Interviewer: The site on this target is a chemical patchwork: basic side chains beside acidic ones, small greasy patches between them, and loops that expose their backbone. How does one small protein satisfy all of that? The target is tRNA (cytidine(34)-2'-O)-methyltransferase, a bacterial enzyme that methylates a nucleotide in the tRNA anticodon. The binder is a minibinder of 81 residues.
Target sequence: MHVVLVNPEIPQNTGSIARTCAATRTSLHLVGKVAFDISERAVRRAGLDYWPHVQLSTHKDWEGFTAAINPPRVWLFSKFGERLHYQAEFNEEDALVFGSETKGLGQEFLARFPKEQILRIPIVCAEVRSLNLSNAVSIAVYEARRQLKLDEERCEGATGESKETIR
Starting binder sequence: HLRARVEAIRRQVEEWEGGPIEDWDEVNRAYVEASAVELDILIRADEGEGDPEELAILEEEIRELIRALERLRQLHDPDYY

Modelled complex:
Amino acid sequence: MHVVLVNPEIPQNTGSIARTCAATRTSLHLVGKVAFDISERAVRRAGLDYWPHVQLSTHKDWEGFTAAINPPRVWLFSKFGERLHYQAEFNEEDALVFGSETKGLGQEFLARFPKEQILRIPIVCAEVRSLNLSNAVSIAVYEARRQLKLDEERCEGATGESKETIR
Amino acid sequence: HLRARVEAIRRQVEEWEGGPIEDWDEVNRAYVEASAVELDILIRADEGEGDPEELAILEEEIRELIRALERLRQLHDPDYY
């Protein structure tokens, strides 16, 4: 599973997302312009010691990401999504794509994808217009894990077979 | 230096809380700047630079301003992620 942040702007959110990705063995990709210093020192100051444990990649742009990873499916999270996030059928190598904290993915970028690949996390309270980026990522990652049964405990001993269990 | 950045953000937040907001890009820029200020405060505190009591006060103040900016951003219907 891949989590993709396009033009992330707030290090505290990216650090929180990195923690979730480390905990779930999910690859984290930063695409485009990263508005903050991703050096180890700056990441540690954002209150997150999990950065060394995350499978992190950076890519100059979206085309660089797709050339390097080429995920079988791409799911874009946006308030404009007509499908709810739980209506998608996720696979292990899919990419879950999120935009910046201040501009999202943008309509021009979203227009490049089939509407069926654009997902929305429902917010039922009219006074709440958006979720924190790290919360949105966690909701999406754990719905995908639920569908794929990746959190189910295995009774296998020290076999070393890790693909059937994510810890 | 850090105090001046915190005070500039505070003045912006007070103005926006007091009236209608027309420039939401400016609110978003302040939100990103406030997050950068918080990180800079934490880095200086960890490296033992400056007055620890002053840094603790600034840290509390900037966190309050970040929460205020989050509330202000809820008044807008933007196309975030």

Designer: The binder approaches with its second helix, its third helix and its C-terminal tail. On the target, Pro11, Gln12, Arg45 and Ala46 lie on helices, while Glu9, Ile10, Lys79, Glu101, Thr102, Lys103 and Arg129 lie on loops. In the starting model, the second helix covers the first group plus Glu9, Ile10 and Thr102, and the third helix and tail reach the other loops. None of this is measured in a lab: the structures are modelled, and each effect is called from a structure prediction model's interface score.

Interviewer: Take the tail first. Does His76Tyr + Asp77Glu weaken the interaction between the binder and the target?

Designer: No, the interaction is predicted to be essentially unaffected, so the parent sequence stays as it is. Residue 76 has only slight contact with the target's Arg129, as histidine or as tyrosine. Asp77 forms a salt bridge with the target's Lys79, and the longer Glu77 pairs with Arg129 instead. One likely reason for the small effect is that the acid keeps a basic partner.

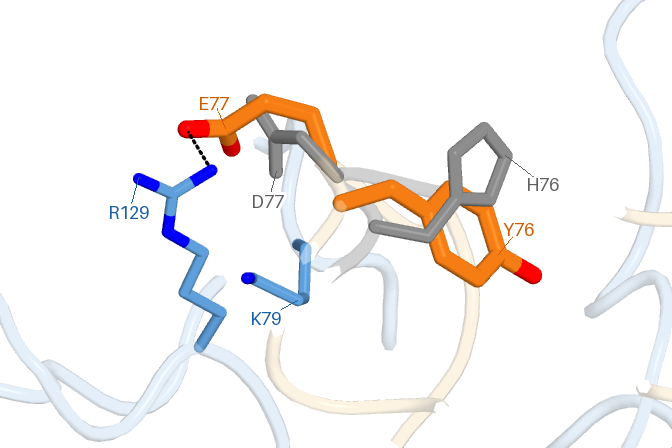
Close-up of His76Tyr + Asp77Glu, with the old side chains in gray, the new ones in orange, and the target's Lys79 and Arg129 in blue. These views use one predicted model apiece and draw its polar contacts as dashes; some don't hold up in repeat predictions, and the text doesn't count them.

Interviewer: Now the middle of the second helix. Predict the consequence of Val32Arg for target engagement.

Designer: Probably much weaker engagement, so the substitution is dropped. Val32 is a compact, greasy residue resting against the target's Glu9. Arg32 gains on paper, with a salt bridge to Glu9 and a hydrogen bond to the target's Thr102. The contact list alone therefore doesn't explain the loss. A plausible inference is that a long, charged side chain is too big for this spot.

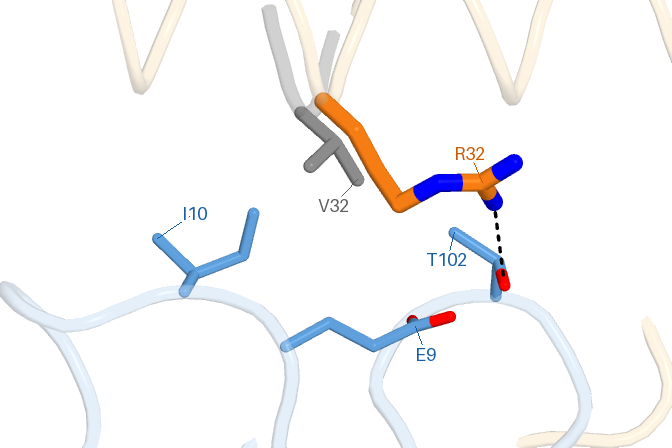
Close-up of Val32Arg, with the target's Glu9, Ile10 and Thr102.

Interviewer: Further along that helix, could you say whether Asp46Ser is a favourable change for binding the target?

Designer: Neutral by prediction, neither favourable nor harmful, and the parent sequence is unchanged. Asp46 forms a salt bridge with the target's Arg45, while Ser46 is uncharged and hardly reaches it. The binder's neighbouring Glu47 shifts from the target's Arg41 towards Arg45, which may make up for the missing acid.

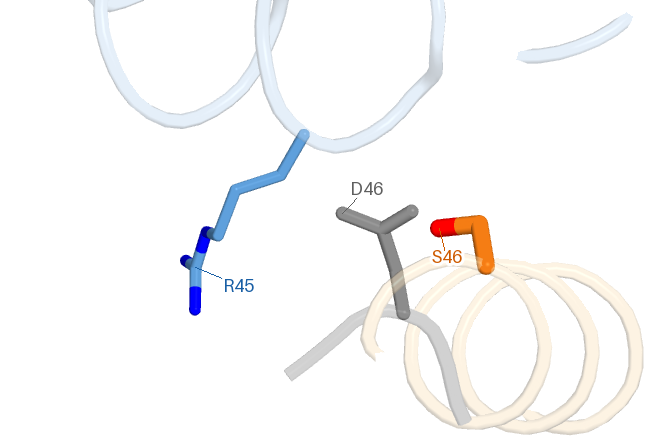
Close-up of Asp46Ser, with the target's Arg45.

Interviewer: The next candidate changes the second helix and the last residue together. Does Asn28Thr + Tyr81Ile weaken the interaction?

Designer: Yes, it is predicted to weaken the interaction severely, and neither substitution is kept. In the parent sequence, Asn28 touches the target's Thr102, and Tyr81, at the end of the tail, lies against the target's Ala136. With both changed, the model no longer places the binder reliably, so there are no new contacts to interpret. Isoleucine lacks tyrosine's aromatic ring, which may matter, but the pair can't show which substitution does the damage.

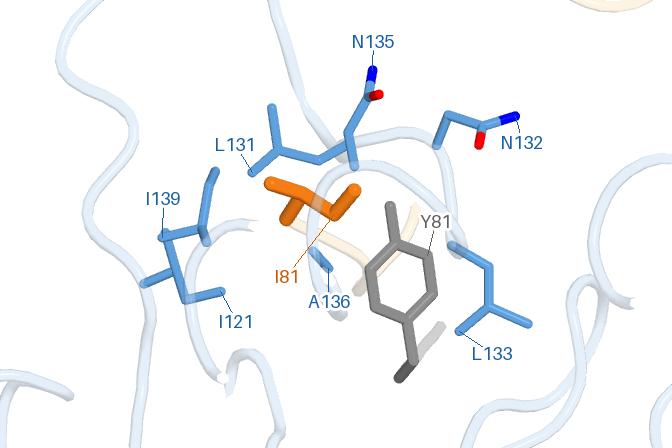
Close-up of Tyr81Ile from the Asn28Thr + Tyr81Ile candidate, laid onto the earlier design's pose, with the target's Leu131, Asn132, Leu133 and Ala136 among the residues drawn.

Interviewer: Position 28 again, with a different partner. Predict the consequence of Asn28Tyr + Asp46Tyr for target engagement.

Designer: Probably much weaker engagement, and the parent sequence stands. Asn28 sits by the target's Thr102 and Asp46 pairs with Arg45, but the model gives no dependable placement once both are tyrosine. Tyrosine is far bulkier than asparagine or aspartate, so crowding is a reasonable suspicion. Asp46Ser alone is predicted to be harmless, so losing the acid is unlikely to be the whole story. Still, Tyr46 isn't tested by itself, and the blame stays shared.

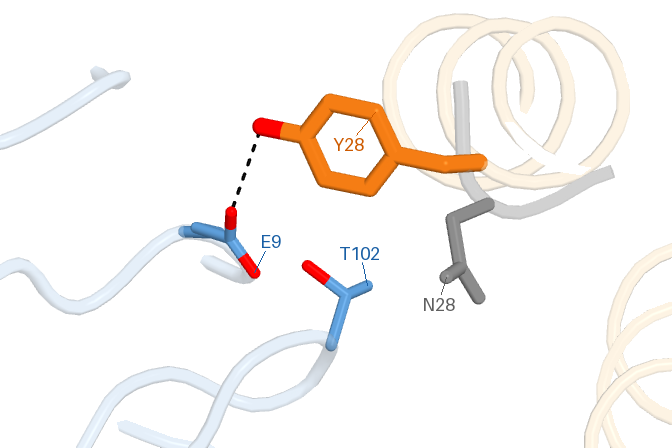
Close-up of Asn28Tyr from the Asn28Tyr + Asp46Tyr candidate, with the target's Glu9 and Thr102.

Interviewer: What about adding positive charge? Could you say whether Asp46Arg + Gln74Lys is a favourable change for binding the target?

Designer: Unfavourable, according to the prediction, so both are left out. Arg46 swaps the salt bridge with the target's Arg45 for hydrogen bonds to the backbone of Arg44 and Arg45. On the third helix, the side chain of Gln74 bonds to the backbone of the target's Arg129 and rests against Val128. With Lys74, only a bond from the binder's own backbone to Arg129 remains. Both substitutions bring positive charge towards target arginines, a likely handicap, though the pair doesn't separate their effects.

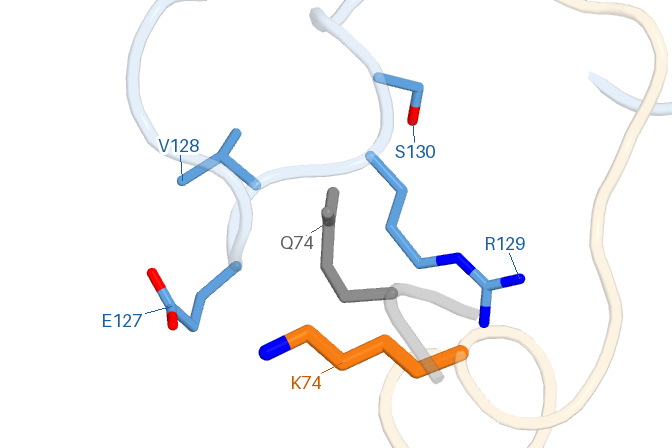
Close-up of Gln74Lys from the Asp46Arg + Gln74Lys candidate, with the target's Glu127, Val128, Arg129 and Ser130.

Interviewer: Back to the tail. Does Asp79Glu + Tyr81Phe weaken the interaction?

Designer: No, the interaction is predicted to be essentially unaffected, and the parent sequence carries on unchanged. Asp79 lies against the target's Phe80, and Glu79 makes only light contact with Phe80 and Lys79. Phe81 loses the steady contact that Tyr81 has with Ala136. The contacts alone would suggest some cost, and they don't explain why none is predicted. Phenylalanine does keep the aromatic ring, so the hydroxyl of Tyr81 appears dispensable in this pairing.

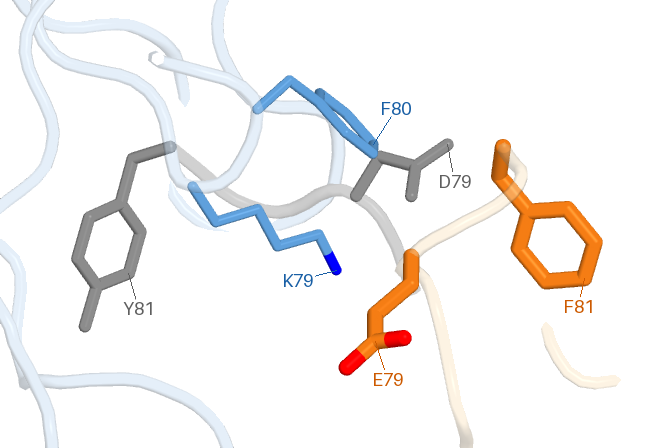
Close-up of Asp79Glu + Tyr81Phe, with the old binder laid onto the new pose and the target's Lys79 and Phe80 drawn.

Interviewer: Next, one substitution on each of the two contacting helices. Predict the consequence of Ser35His + Gln74Asn for target engagement.

Designer: Probably stronger engagement, and both substitutions pass into the parent sequence. Ser35 touches the target's Ile10, and its backbone bonds to Gln12. His35 keeps both contacts and also lies against Gln12, as a larger side chain can. Asn74 still bonds to the backbone of Arg129 and adds a bond to that of Glu127, while losing the contact with Val128. Elsewhere, the binder's Leu42 meets Arg45 and Tyr81 meets Phe77. The gain belongs to the pair, because neither substitution is tried alone.

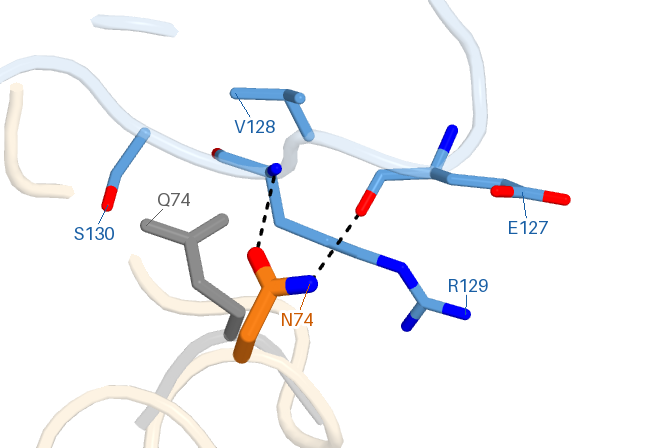
Close-up of Gln74Asn from the Ser35His + Gln74Asn candidate, with the target's Glu127, Val128, Arg129 and Ser130.

Interviewer: From that new parent sequence, could you say whether Leu39Ala + Asp79Tyr is a favourable change for binding the target?

Designer: Unfavourable, the model suggests, so neither is carried forward. Leu39, on the second helix, covers the target's Pro11, Ala42 and Arg45. Ala39 is much smaller and only grazes Gln12 and Ala42. In the tail, Tyr79 still reaches Phe80, as Asp79 does. The lost greasy surface at position 39 is the more visible change and a likely contributor, but a cost from Tyr79 can't be excluded.

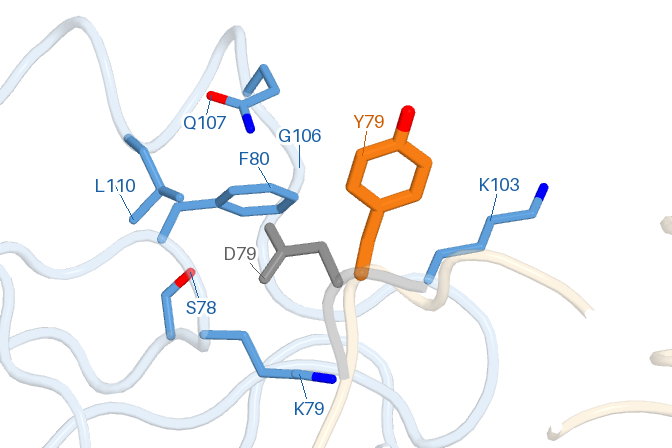
Close-up of Asp79Tyr from the Leu39Ala + Asp79Tyr candidate, with the target's Ser78, Lys79, Phe80 and Lys103 among the residues drawn.

Interviewer: A single substitution on the third helix now. Does Arg73Ser weaken the interaction?

Designer: Yes, it is predicted to weaken the interaction severely, and Arg73 stays. Its side chain hydrogen-bonds to the backbone of the target's Glu101. Ser73 has no steady contact with the target at all, probably because it is too short to reach. Since nothing else is substituted, the predicted loss can be assigned to this position.

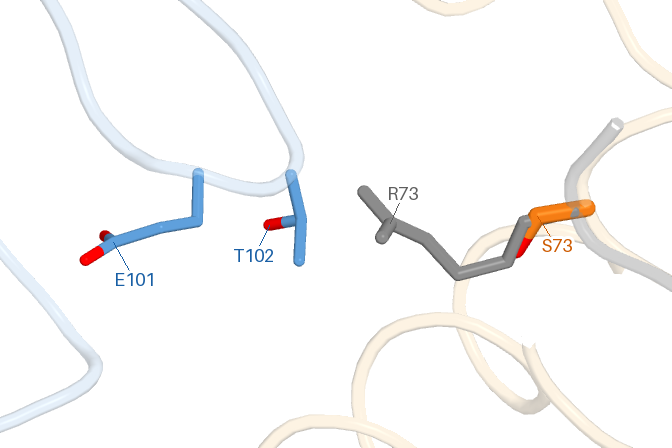
Close-up of Arg73Ser, with the target's Glu101 and Thr102.

Interviewer: And where the tail begins? Predict the consequence of Pro78Gly for target engagement.

Designer: Probably stronger engagement, so Gly78 joins the parent sequence. Pro78 has only slight contact with the target's Lys79 and Phe80, whereas the backbone of Gly78 hydrogen-bonds to Lys79. The binder's Asp79 now touches Ser78 and Lys79, although Tyr80 and Tyr81 give up some contacts of their own. Glycine is smaller and more flexible than proline, which may let the tail settle better against the loop.

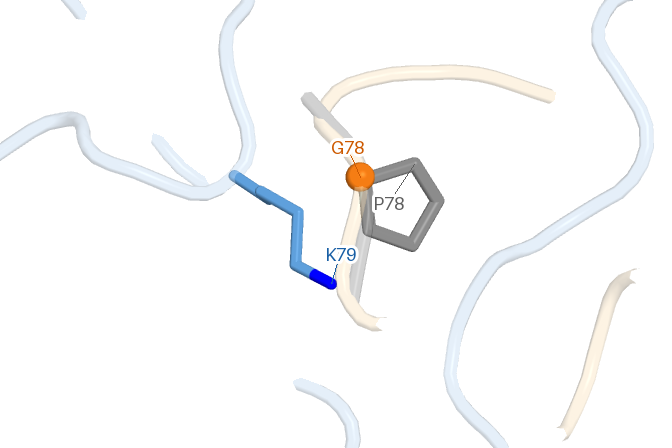
Close-up of Pro78Gly, with the target's Lys79.

Interviewer: Position 32 again, this time with a greasy residue. Could you say whether Val32Phe is a favourable change for binding the target?

Designer: Strongly unfavourable, by prediction, and Val32 remains. Valine touches the target's Glu9 and Ile10. Phenylalanine keeps Glu9 and reaches Thr102, but loses Ile10. Phe32 is greasy and Arg32 is charged, yet both are predicted to do badly. What they share is being larger than valine, so size is the likelier problem.

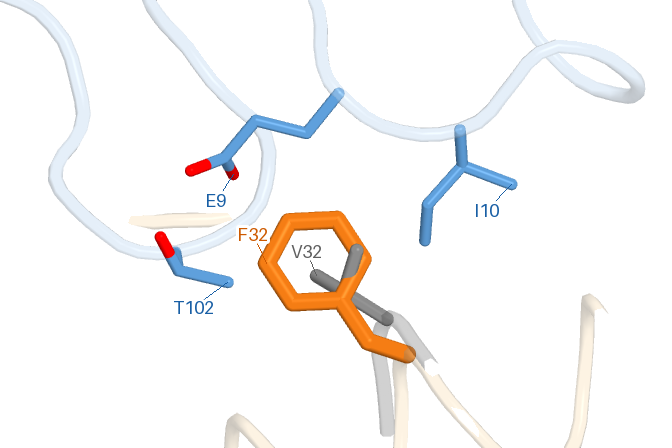
Close-up of Val32Phe, with the target's Glu9, Ile10 and Thr102.

Interviewer: Does Glu38Ile, on the same helix, weaken the interaction?

Designer: No, the interaction is predicted to be essentially unaffected, and the parent sequence keeps Glu38. That glutamate hydrogen-bonds to the target's Gln12. Ile38 can't replace the bond with its greasy side chain and only skims Gln12, while His35 loses its side-chain contact there too. The bond seems to contribute little to the predicted binding.

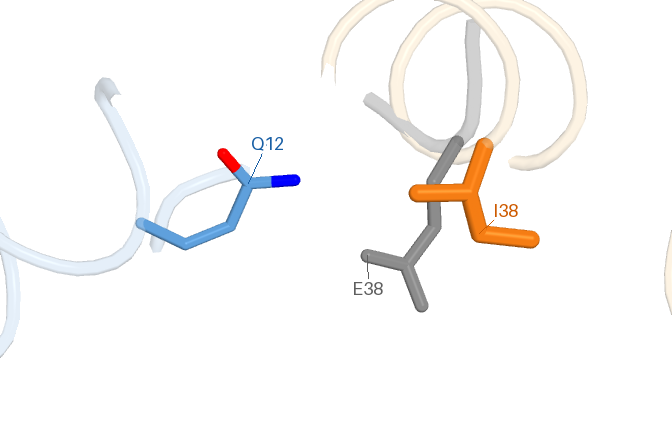
Close-up of Glu38Ile, with the target's Gln12.

Interviewer: Then a conservative swap. Predict the consequence of Asp46Glu for target engagement.

Designer: Probably no change in engagement, so this candidate is not adopted. Asp46 and Glu46 both form a salt bridge with the target's Arg45. The charge is the same and the side chain only slightly longer, which fits a flat result.

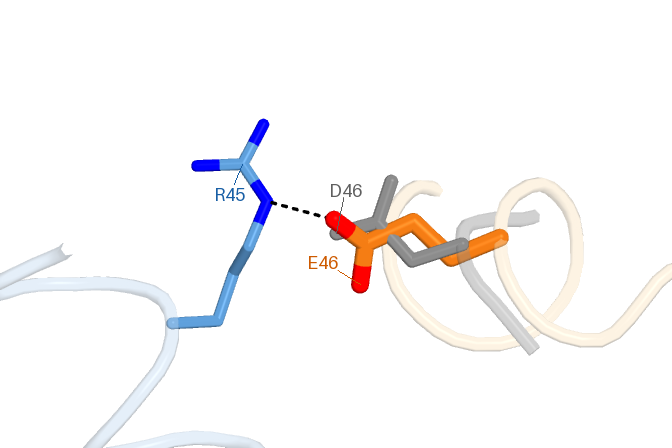
Close-up of Asp46Glu, tested alone, with the target's Arg45.

Interviewer: Suppose that substitution returns with a partner in the tail. Could you say whether Asp46Glu + His76Asp is a favourable change for binding the target?

Designer: Favourable, by prediction, and both substitutions enter the parent sequence. Glu46 has no steady contact here, and the binder's Glu47 takes over the salt bridge with Arg45. Asp76, like His76, comes only slightly near Arg129. The binder's Arg73 gains a backbone bond to Arg129, with the two like charges close together. An added acid nearby may ease that repulsion. Asp46Glu alone is predicted to be neutral, so the gain seems to need Asp76, but His76Asp isn't tested by itself.

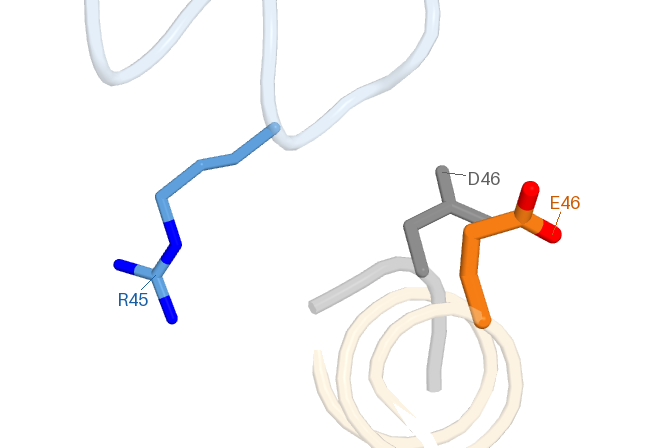
Close-up of Asp46Glu from the Asp46Glu + His76Asp candidate, with the target's Arg45.

Interviewer: Which sequence is the overall best, then?

Designer: This last one, predicted to be far better than the start. It carries Ser35His, Asp46Glu, Gln74Asn, His76Asp and Pro78Gly.
Final binder sequence: HLRARVEAIRRQVEEWEGGPIEDWDEVNRAYVEAHAVELDILIRAEEGEGDPEELAILEEEIRELIRALERLRNLDDGDYY

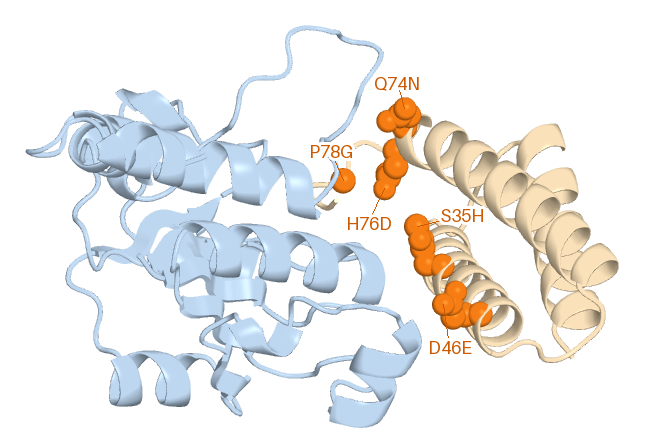
The whole final complex, with the target in pale blue, the binder in pale orange, and the side chains that differ from the start as orange spheres.

Interviewer: What does this target want from a binder?

Designer: The predictions favor a compact, greasy residue at position 32, beside the target's Glu9 and Ile10, because both larger replacements fail there. They favor arginine at 73, long enough to bond to the backbone of Glu101. Leucine at 39, against Pro11 and Ala46, looks valuable, though alanine is tried only alongside Asp79Tyr. Asparagine at 28, by Thr102, also looks worth keeping, but both of its replacements come in pairs.

Near Arg129, the predictions favor a short polar side chain at 74, glycine at 78 and perhaps an acid at 76. Asn74 arrives with His35, and Asp76 with Glu46, so only glycine's benefit is isolated. At the tail's end, an aromatic residue at 81 seems the safer choice.

Other positions are forgiving: 46 accepts serine or glutamate, and 38 accepts isoleucine. What to avoid is bulk at 32, a short side chain at 73 and, more tentatively, extra positive charge facing Arg45 and Arg129. Counting contacts is not enough either: Arg32 gains a salt bridge and a hydrogen bond, and is still predicted to bind far worse.